Biochemist: What surface does this nanobody cover on its target, the Tol-pal system-associated acyl-CoA thioesterase from Zetaproteobacteria?

The target sequence: MTGFIHTLDIRIYYEDTDHGGVVYYANYLKFMERARTELLRTGGFEQDRIEDEYDIMFAVTEAHLRYLKPARFNDLIRIETRIAKVRGARILFHQQALHLPDERLLVDAQIHVASITRAGKVRRLPEELRAFFQKHADISKEAT

The starting nanobody: EVQLVESGGGLVQAGGSLRLSCVASGILSESSVLAWYRQPPGNERDWVATIRRDYEAYADSVKGRFTVSRDNAKNTLYLQMNSLEPEDTATYYCWDLWENIWGQGTLVTVSS

Predicted complex (target, then binder):
């Protein structure tokens, strides 16, 4: 048994790169969004069903990324997703992109997310979802 | 204290089926998040399927072939695996999120 850190592996294609042959920096936000969506799925929380059931959506309010090393066409990268903090309507994700197989750190990110209604109002996380995020935050700390 | 024990693994030919069981020693809550993970030889554990209340979720690689279910009266989580492929070869584990406990695993080998 290990501590649980959610991972998503992504193969880099030419469409992900710029003219210089490295992953265009903004695409890391897309990879990280996919990883957050898949984390929810592993808990039985399909994001479109969450929106229908609870009348909430997730909005990124801040993203702080440090681009440490490039990734290139045909690299396999791993997005690790930890939940650093859950409070009210807000979740702080700590997400990292690692190169595989050597696990060197490519990108380090802190992503601030808020739960909002379809009308755009901040809404406190439903308890079941808050508890899910909190449990993952606790488990992530044990793994590190 | 809850313990989880998997069973039902074995050797099967490609295209075959197996049903895995995971028996809990304590009463499973309706709100439990119960999942199947698998660890292919020499690799890390990969998520397979999750059941939460009546909601089921599946990894893309198993969608349409695997079905997760539970029988609360028997405190048992099931994984029905159909159309098995050699890539499904792995040790399969059940996991209870709230208790953060894993079973010991059951080996599934799919021969070509």
């Amino acid at each position: 048994m290990t501590g649980f850190i959610h991972t998503l592996d992504i193969r880099i294609y030419y469409e992900d790169t710029d003219h210089g042959g490295v992953v265009y920096y903004a695409n890391y936000l897309k990879f990280m969004e996919r990883a957050r969506t898949e984390l929810l799925r592993t808990g039985g929380f399909e994001q479109d069903r969450i929106e229908d059931e609870y009348d909430i959506m997730f909005a990124v309010t801040e993203a702080h990324l440090r681009y440490l090393k490039p990734a290139r066409f045909n690299d396999l990268i791993r997005i690790e997703t930890r939940i650093a903090k859950v409070r009210g309507a807000r979740i702080l994700f700590h997400q990292q992109a690692l190169h595989l197989p050597d696990e060197r750190l490519l990108v380090d990110a802190q992503i601030h997310v808020a739960s909002i209604t379809r009308a755009g109002k901040v809404r406190r996380l439903p308890e079941e979802l808050r508890a899910f995020f909190q449990k993952h935050a606790d488990i992530s700390k044990e793994a590190t | 204290e809850v313990q989880l024990v998997e069973s039902g693994g074995g050797l099967v030919q490609a295209g075959g089926s197996l049903r895995l069981s995971c028996v809990a020693s304590g009463i499973l809550s309706e709100s439990s998040v119960l999942a199947w993970y698998r660890q292919p030889p020499g690799n890390e554990r990969d998520w397979v399927a999750t059941i939460r209340r009546d909601y089921e979720a599946y990894a893309d690689s198993v969608k349409g072939r695997f079905t997760v279910s539970r029988d609360n009266a028997k405190n048992t989580l099931y994984l029905q695996m159909n159309s098995l492929e050699p890539e499904d070869t792995a040790t399969y584990y059940c996991w209870d999120l709230w208790e953060n406990i894993w079973g010991q695993g059951t080996l599934v080998t799919v021969s070509s």

Structural biologist: It covers a helix end, the loop and helix that follow, a helix near the C-terminus and part of the N-terminal region. The structures and binding effects are all computed, with no measurements behind them. Numbering is sequential along each chain, rather than by an antibody scheme. Each design is compared with the best so far, the reference.

Biochemist: What's the predicted effect of W98L on binding?

Structural biologist: Strongly negative. The binder's Trp98, in CDR3, lies against target Ala131, Phe132 and Lys135, and its backbone hydrogen-bonds to Lys135. With leucine, no reliable binding mode emerges. The broad indole probably covers this helix face better.

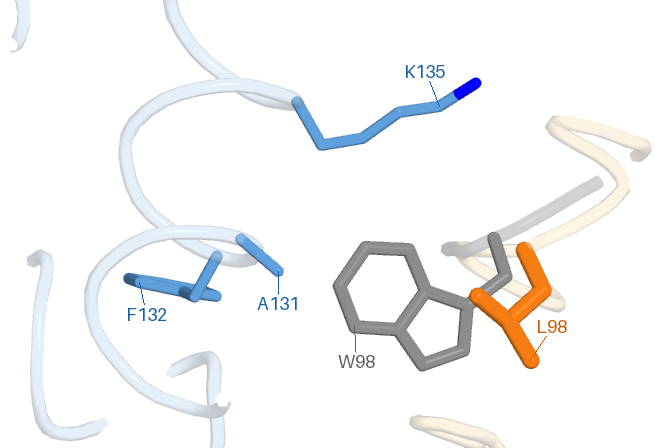
W98L overlaid on the reference pose near target Ala131, Phe132 and Lys135, with the old side chain gray, the new one orange and target residues blue. The close-ups each come from a single predicted structure, whose polar contacts are dashed; some don't hold up in repeat predictions, and the text doesn't count them.

Biochemist: Is N100D likely to strengthen binding?

Structural biologist: No, it probably weakens it greatly. Asn100 in CDR3 rests on target Ile139, while the aspartate design has no dependable placement. A negative charge may be costly beside that hydrophobic residue and the target's nearby Glu142.

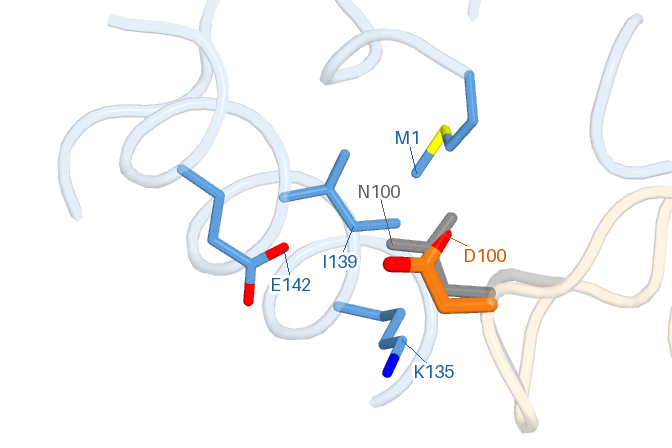
N100D overlaid on the reference pose near target Lys135, Ile139 and Glu142.

Biochemist: Does V33I together with N100D render the binder less effective?

Structural biologist: Yes, far less, by prediction. Val33 in CDR1 touches target Gly43 in the reference, but this design's position is uncertain. N100D alone does the same, so we learn little about Ile33.

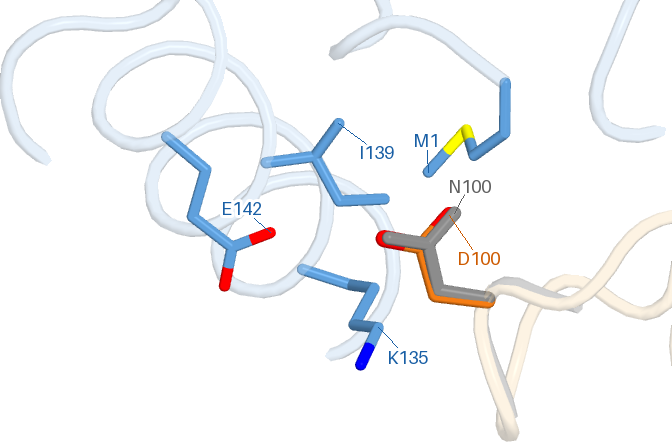
N100D overlaid on the reference pose beside target Met1, Lys135, Ile139 and Glu142.

Biochemist: Which direction does binding move with Y55R plus W98L?

Structural biologist: Downward, in the model. Tyr55 in CDR2 leans on target Arg49 and hydrogen-bonds to Glu53. Arginine forms a salt bridge with Glu53 but brings positive charge near Arg49. Leu98 keeps Ala131 and the backbone bond, losing the packing against Phe132 and Lys135. The drop is milder than with W98L alone, though neighboring contacts also shift, obscuring why.

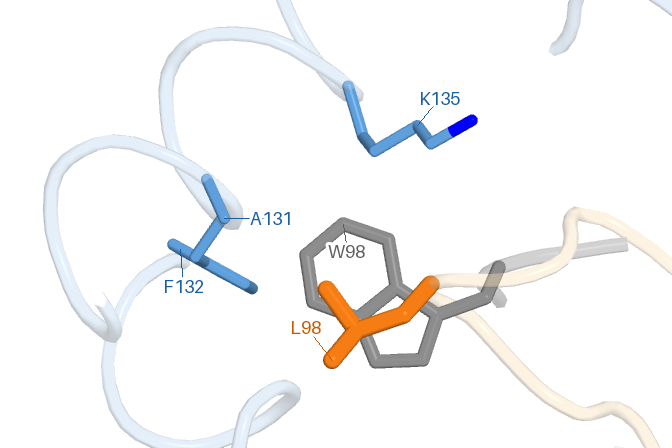
W98L beside target Ala131, Phe132 and Lys135.

Biochemist: What's the predicted effect of S31K with A57S?

Structural biologist: Positive. Position 31 in CDR1 makes no lasting contact either way. In CDR2, Ala57 touches target Arg41, whereas serine's hydroxyl hydrogen-bonds to Glu46. Target Glu53 also gains a salt bridge with binder Arg52 and loses its hydrogen bond with Tyr55. Neither substitution can be credited separately, and both carry forward in the new reference.

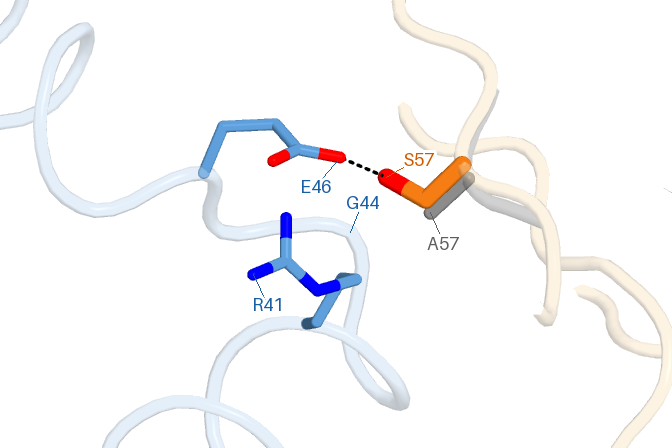
A57S beside target Arg41, Gly44 and Glu46.

Biochemist: Is R52N likely to strengthen binding?

Structural biologist: No, it probably weakens it sharply. Arg52 in CDR2 hydrogen-bonds to the target's Gly44 backbone, lies along Gly44, Phe45 and Glu128, and forms salt bridges with Glu53 and Glu128. Asparagine yields no trustworthy complex, presumably lacking both the reach and the charge.

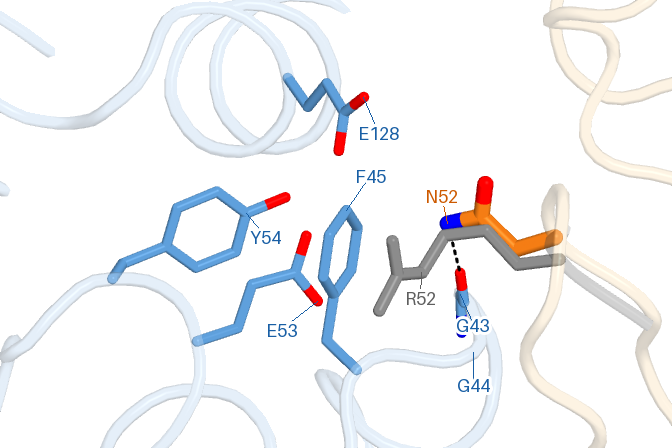
R52N beside target Gly44, Phe45, Glu53 and Glu128.

Biochemist: Does T50Q make the binder less effective?

Structural biologist: Yes, it is predicted to be much less effective. Thr50 in CDR2 fits against target Thr42 and Gly43, hydrogen-bonding to the Thr42 backbone. The glutamine design cannot be placed reliably. Its longer side chain may not fit so close to the helix end.

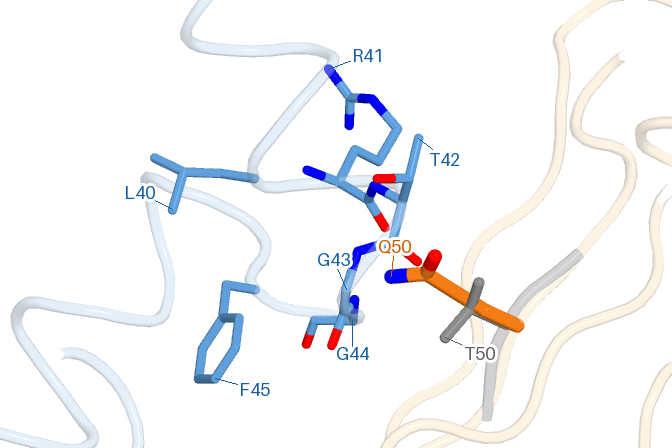
T50Q overlaid on the reference pose near target Thr42, Gly43 and Gly44.

Biochemist: Where does binding go with R52H and L97N?

Structural biologist: Steeply downward, in the prediction, with no clear binding mode. Histidine is shorter than Arg52 and mostly uncharged, while asparagine puts a polar group where CDR3's Leu97 meets target Phe132. Either or both could be responsible.

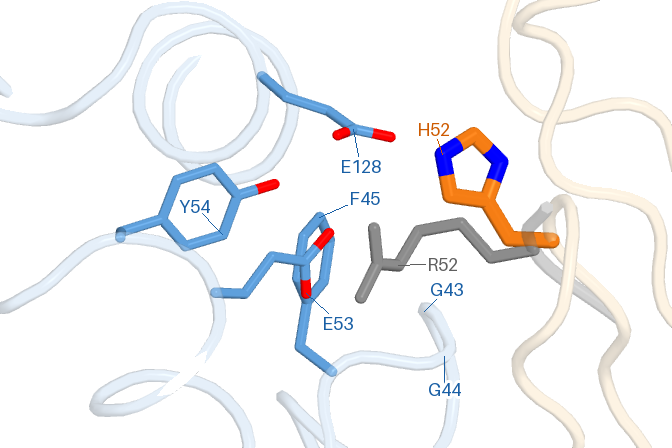
R52H overlaid on the reference pose near target Gly44, Phe45, Glu53 and Glu128.

Biochemist: What's the computed effect of L97V?

Structural biologist: Negative. Valine still touches target Phe132, as leucine does, but the binder's neighboring Trp98 loses its contact with that ring. Binder Thr50 picks up Gly44, apparently without compensating. The smaller side chain may leave this hydrophobic patch underfilled.

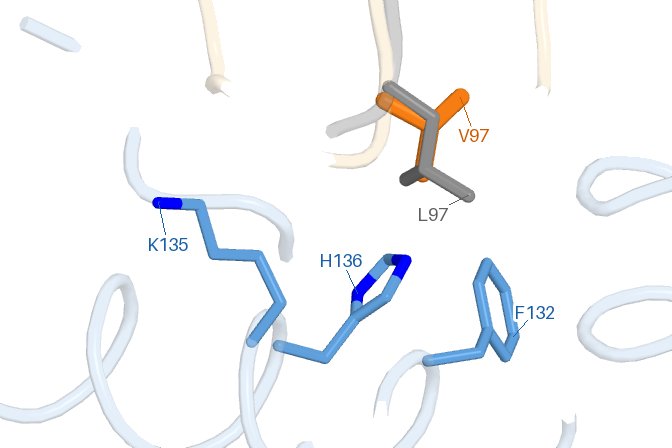
L97V beside target Phe132, Lys135 and His136.

Biochemist: Is R52L likely to strengthen binding?

Structural biologist: No, a large loss is expected, and the placement becomes unreliable. Leucine might mimic the arginine's nonpolar contact with target Phe45, but its side chain can neither bond to the Gly44 backbone nor pair with the glutamates.

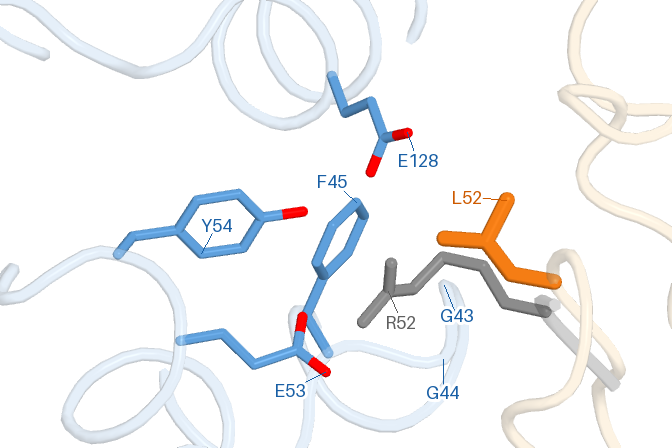
R52L beside target Gly44, Phe45, Glu53 and Glu128.

Biochemist: Does R53W render the binder less effective?

Structural biologist: Yes, far less in the model. The binder's Arg53, in CDR2, forms salt bridges with target Glu53 and Glu128. Tryptophan gives no convincing complex, perhaps because a bulky, neutral ring suits this acidic spot poorly.

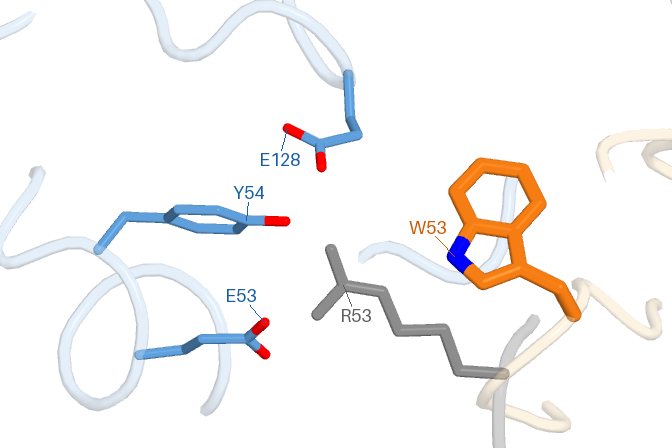
R53W beside target Glu53, Tyr54 and Glu128.

Biochemist: Which way does binding move with R53M?

Structural biologist: Downward, as computed, though less than with tryptophan. Methionine loses both salt bridges and only grazes target Glu128. A flexible chain seems easier to accommodate, but does not replace the charge.

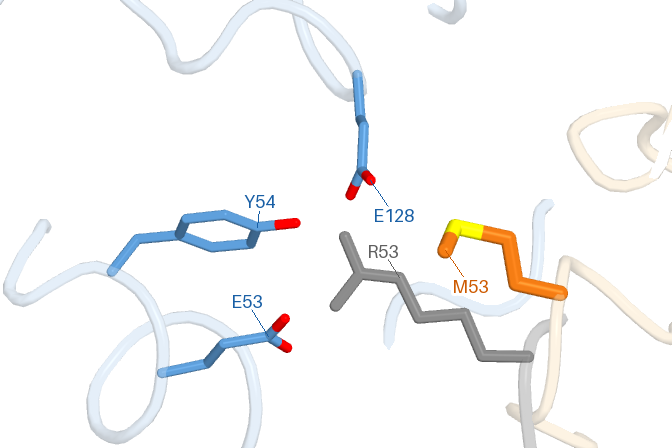
R53M beside target Glu53, Tyr54 and Glu128.

Biochemist: What's the predicted effect of R52K?

Structural biologist: Strongly negative. Lysine still touches target Gly44 and pairs with Glu128, but loses the backbone hydrogen bond, the Phe45 contact and the Glu53 salt bridge. Binder Thr50 also slips off Gly43. Charge alone seems insufficient: arginine's broad guanidinium can engage several partners at once.

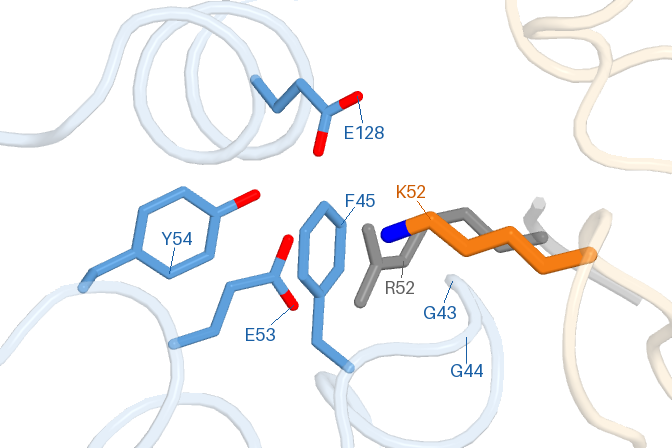
R52K beside target Gly44, Phe45, Glu53 and Glu128.

Biochemist: Is L97F likely to strengthen binding?

Structural biologist: Yes, likely. In the reference, Leu97 reaches only target Phe132, while phenylalanine also covers Lys135, His136 and Ile139 along the helix. Binder Asn100 gains a hydrogen bond to the target's Thr2 backbone. Given the valine result, a larger hydrophobic surface appears to suit this position. Phe97 joins the reference.

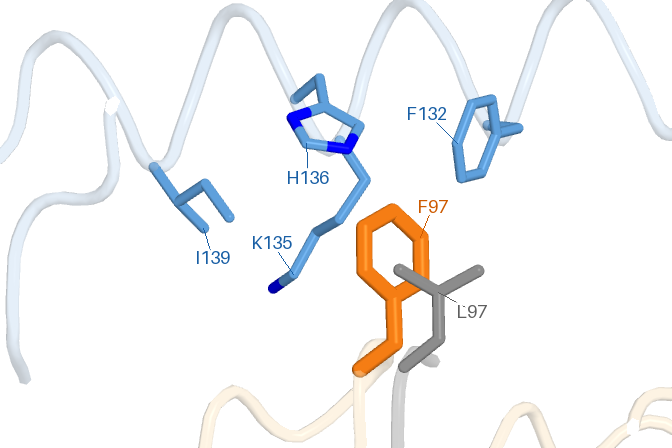
L97F beside target Phe132, Lys135, His136 and Ile139.

Biochemist: Does V33I without N100D make the binder less effective?

Structural biologist: No, it is predicted to be far more effective. Isoleucine keeps valine's contact with target Gly43 and extends to Phe45, its extra carbon plausibly filling a gap beside that ring. Elsewhere, binder Glu44 no longer sits close to the like-charged target Glu103. The earlier pairing with N100D may have masked this benefit. Ile33 enters the reference.

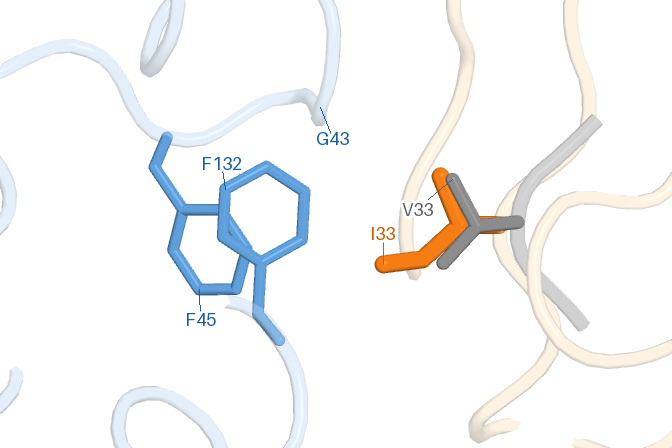
V33I beside target Gly43, Phe45 and Phe132.

Biochemist: Which direction does binding move with R53K?

Structural biologist: Nowhere; the prediction stays about flat. Lysine keeps the salt bridges to target Glu53 and Glu128, suggesting that a long, positive side chain suffices here. The reference retains arginine.

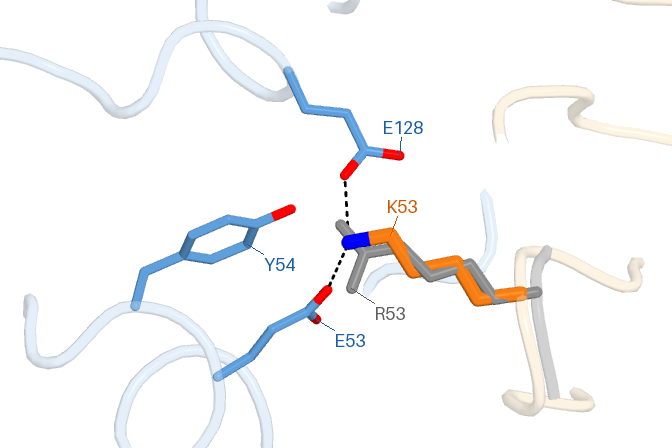
R53K beside target Glu53, Tyr54 and Glu128.

Biochemist: What's the predicted effect of R52K with Ile33 and Phe97 in place?

Structural biologist: Negative, though less severely than before. Lysine now keeps the target's Gly44 backbone bond as well as the Glu128 salt bridge, but again misses Phe45 and Glu53. The improved packing elsewhere may cushion the loss.

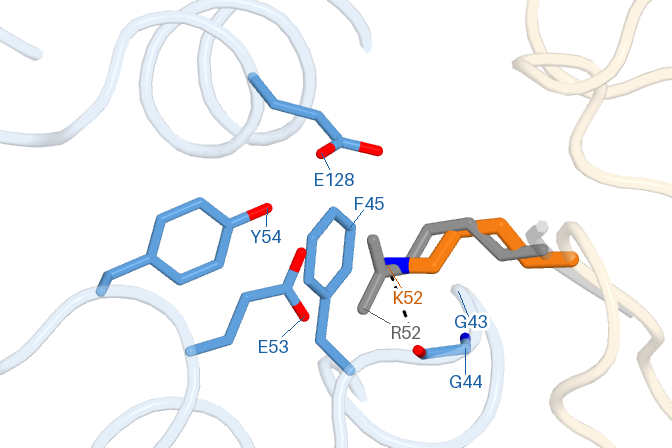
R52K near target Gly43, Gly44, Phe45, Glu53 and Glu128.

Biochemist: Is R52D likely to strengthen binding?

Structural biologist: No, it probably weakens it severely, and no credible complex emerges. Aspartate is short and would presumably be repelled by target Glu53 and Glu128, the residues that arginine bridges.

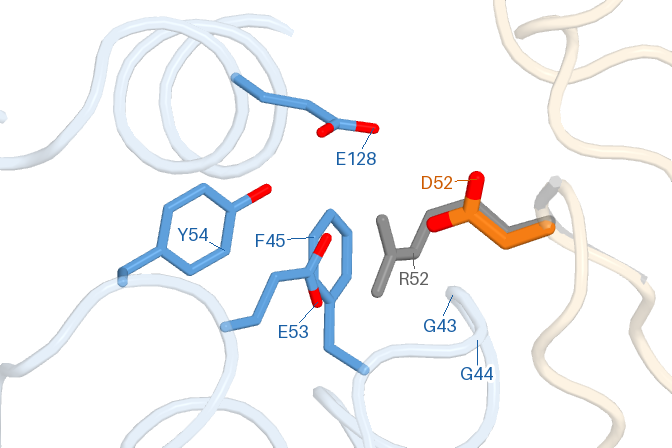
R52D overlaid on the reference pose near target Gly44, Phe45, Glu53 and Glu128.

Biochemist: Which design comes out best overall?

Structural biologist: The one carrying S31K, V33I, A57S and L97F. Its modelled interface is confident, and it is predicted to bind far better than the starting nanobody.

Its sequence: EVQLVESGGGLVQAGGSLRLSCVASGILSEKSILAWYRQPPGNERDWVATIRRDYESYADSVKGRFTVSRDNAKNTLYLQMNSLEPEDTATYYCWDFWENIWGQGTLVTVSS

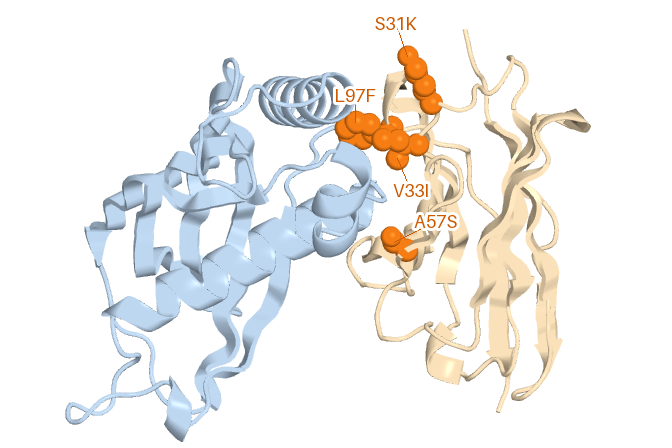
The whole final complex, with the target pale blue, the binder pale orange and side chains that differ from the start as orange spheres.

Biochemist: So what does this target want from a binder?

Structural biologist: The predictions favor positive charge facing target Glu53 and Glu128. Binder position 52 needs arginine, which also engages the Gly44 backbone and Phe45, while position 53 accepts arginine or lysine. Around target Thr42 to Phe45, they favor a compact hydrogen-bonding threonine at 50 and a hydrophobic isoleucine at 33. Ser57 adds a bond to target Glu46, though its separate value is unknown.

On the target helix spanning Ala131 to Ile139, they favor the binder's large aromatics, Phe97 and Trp98, with neutral Asn100 alongside. They argue against shrinking those aromatics, putting glutamine at 50 or aspartate at 100, removing the charge at 53, or replacing Arg52, even with lysine.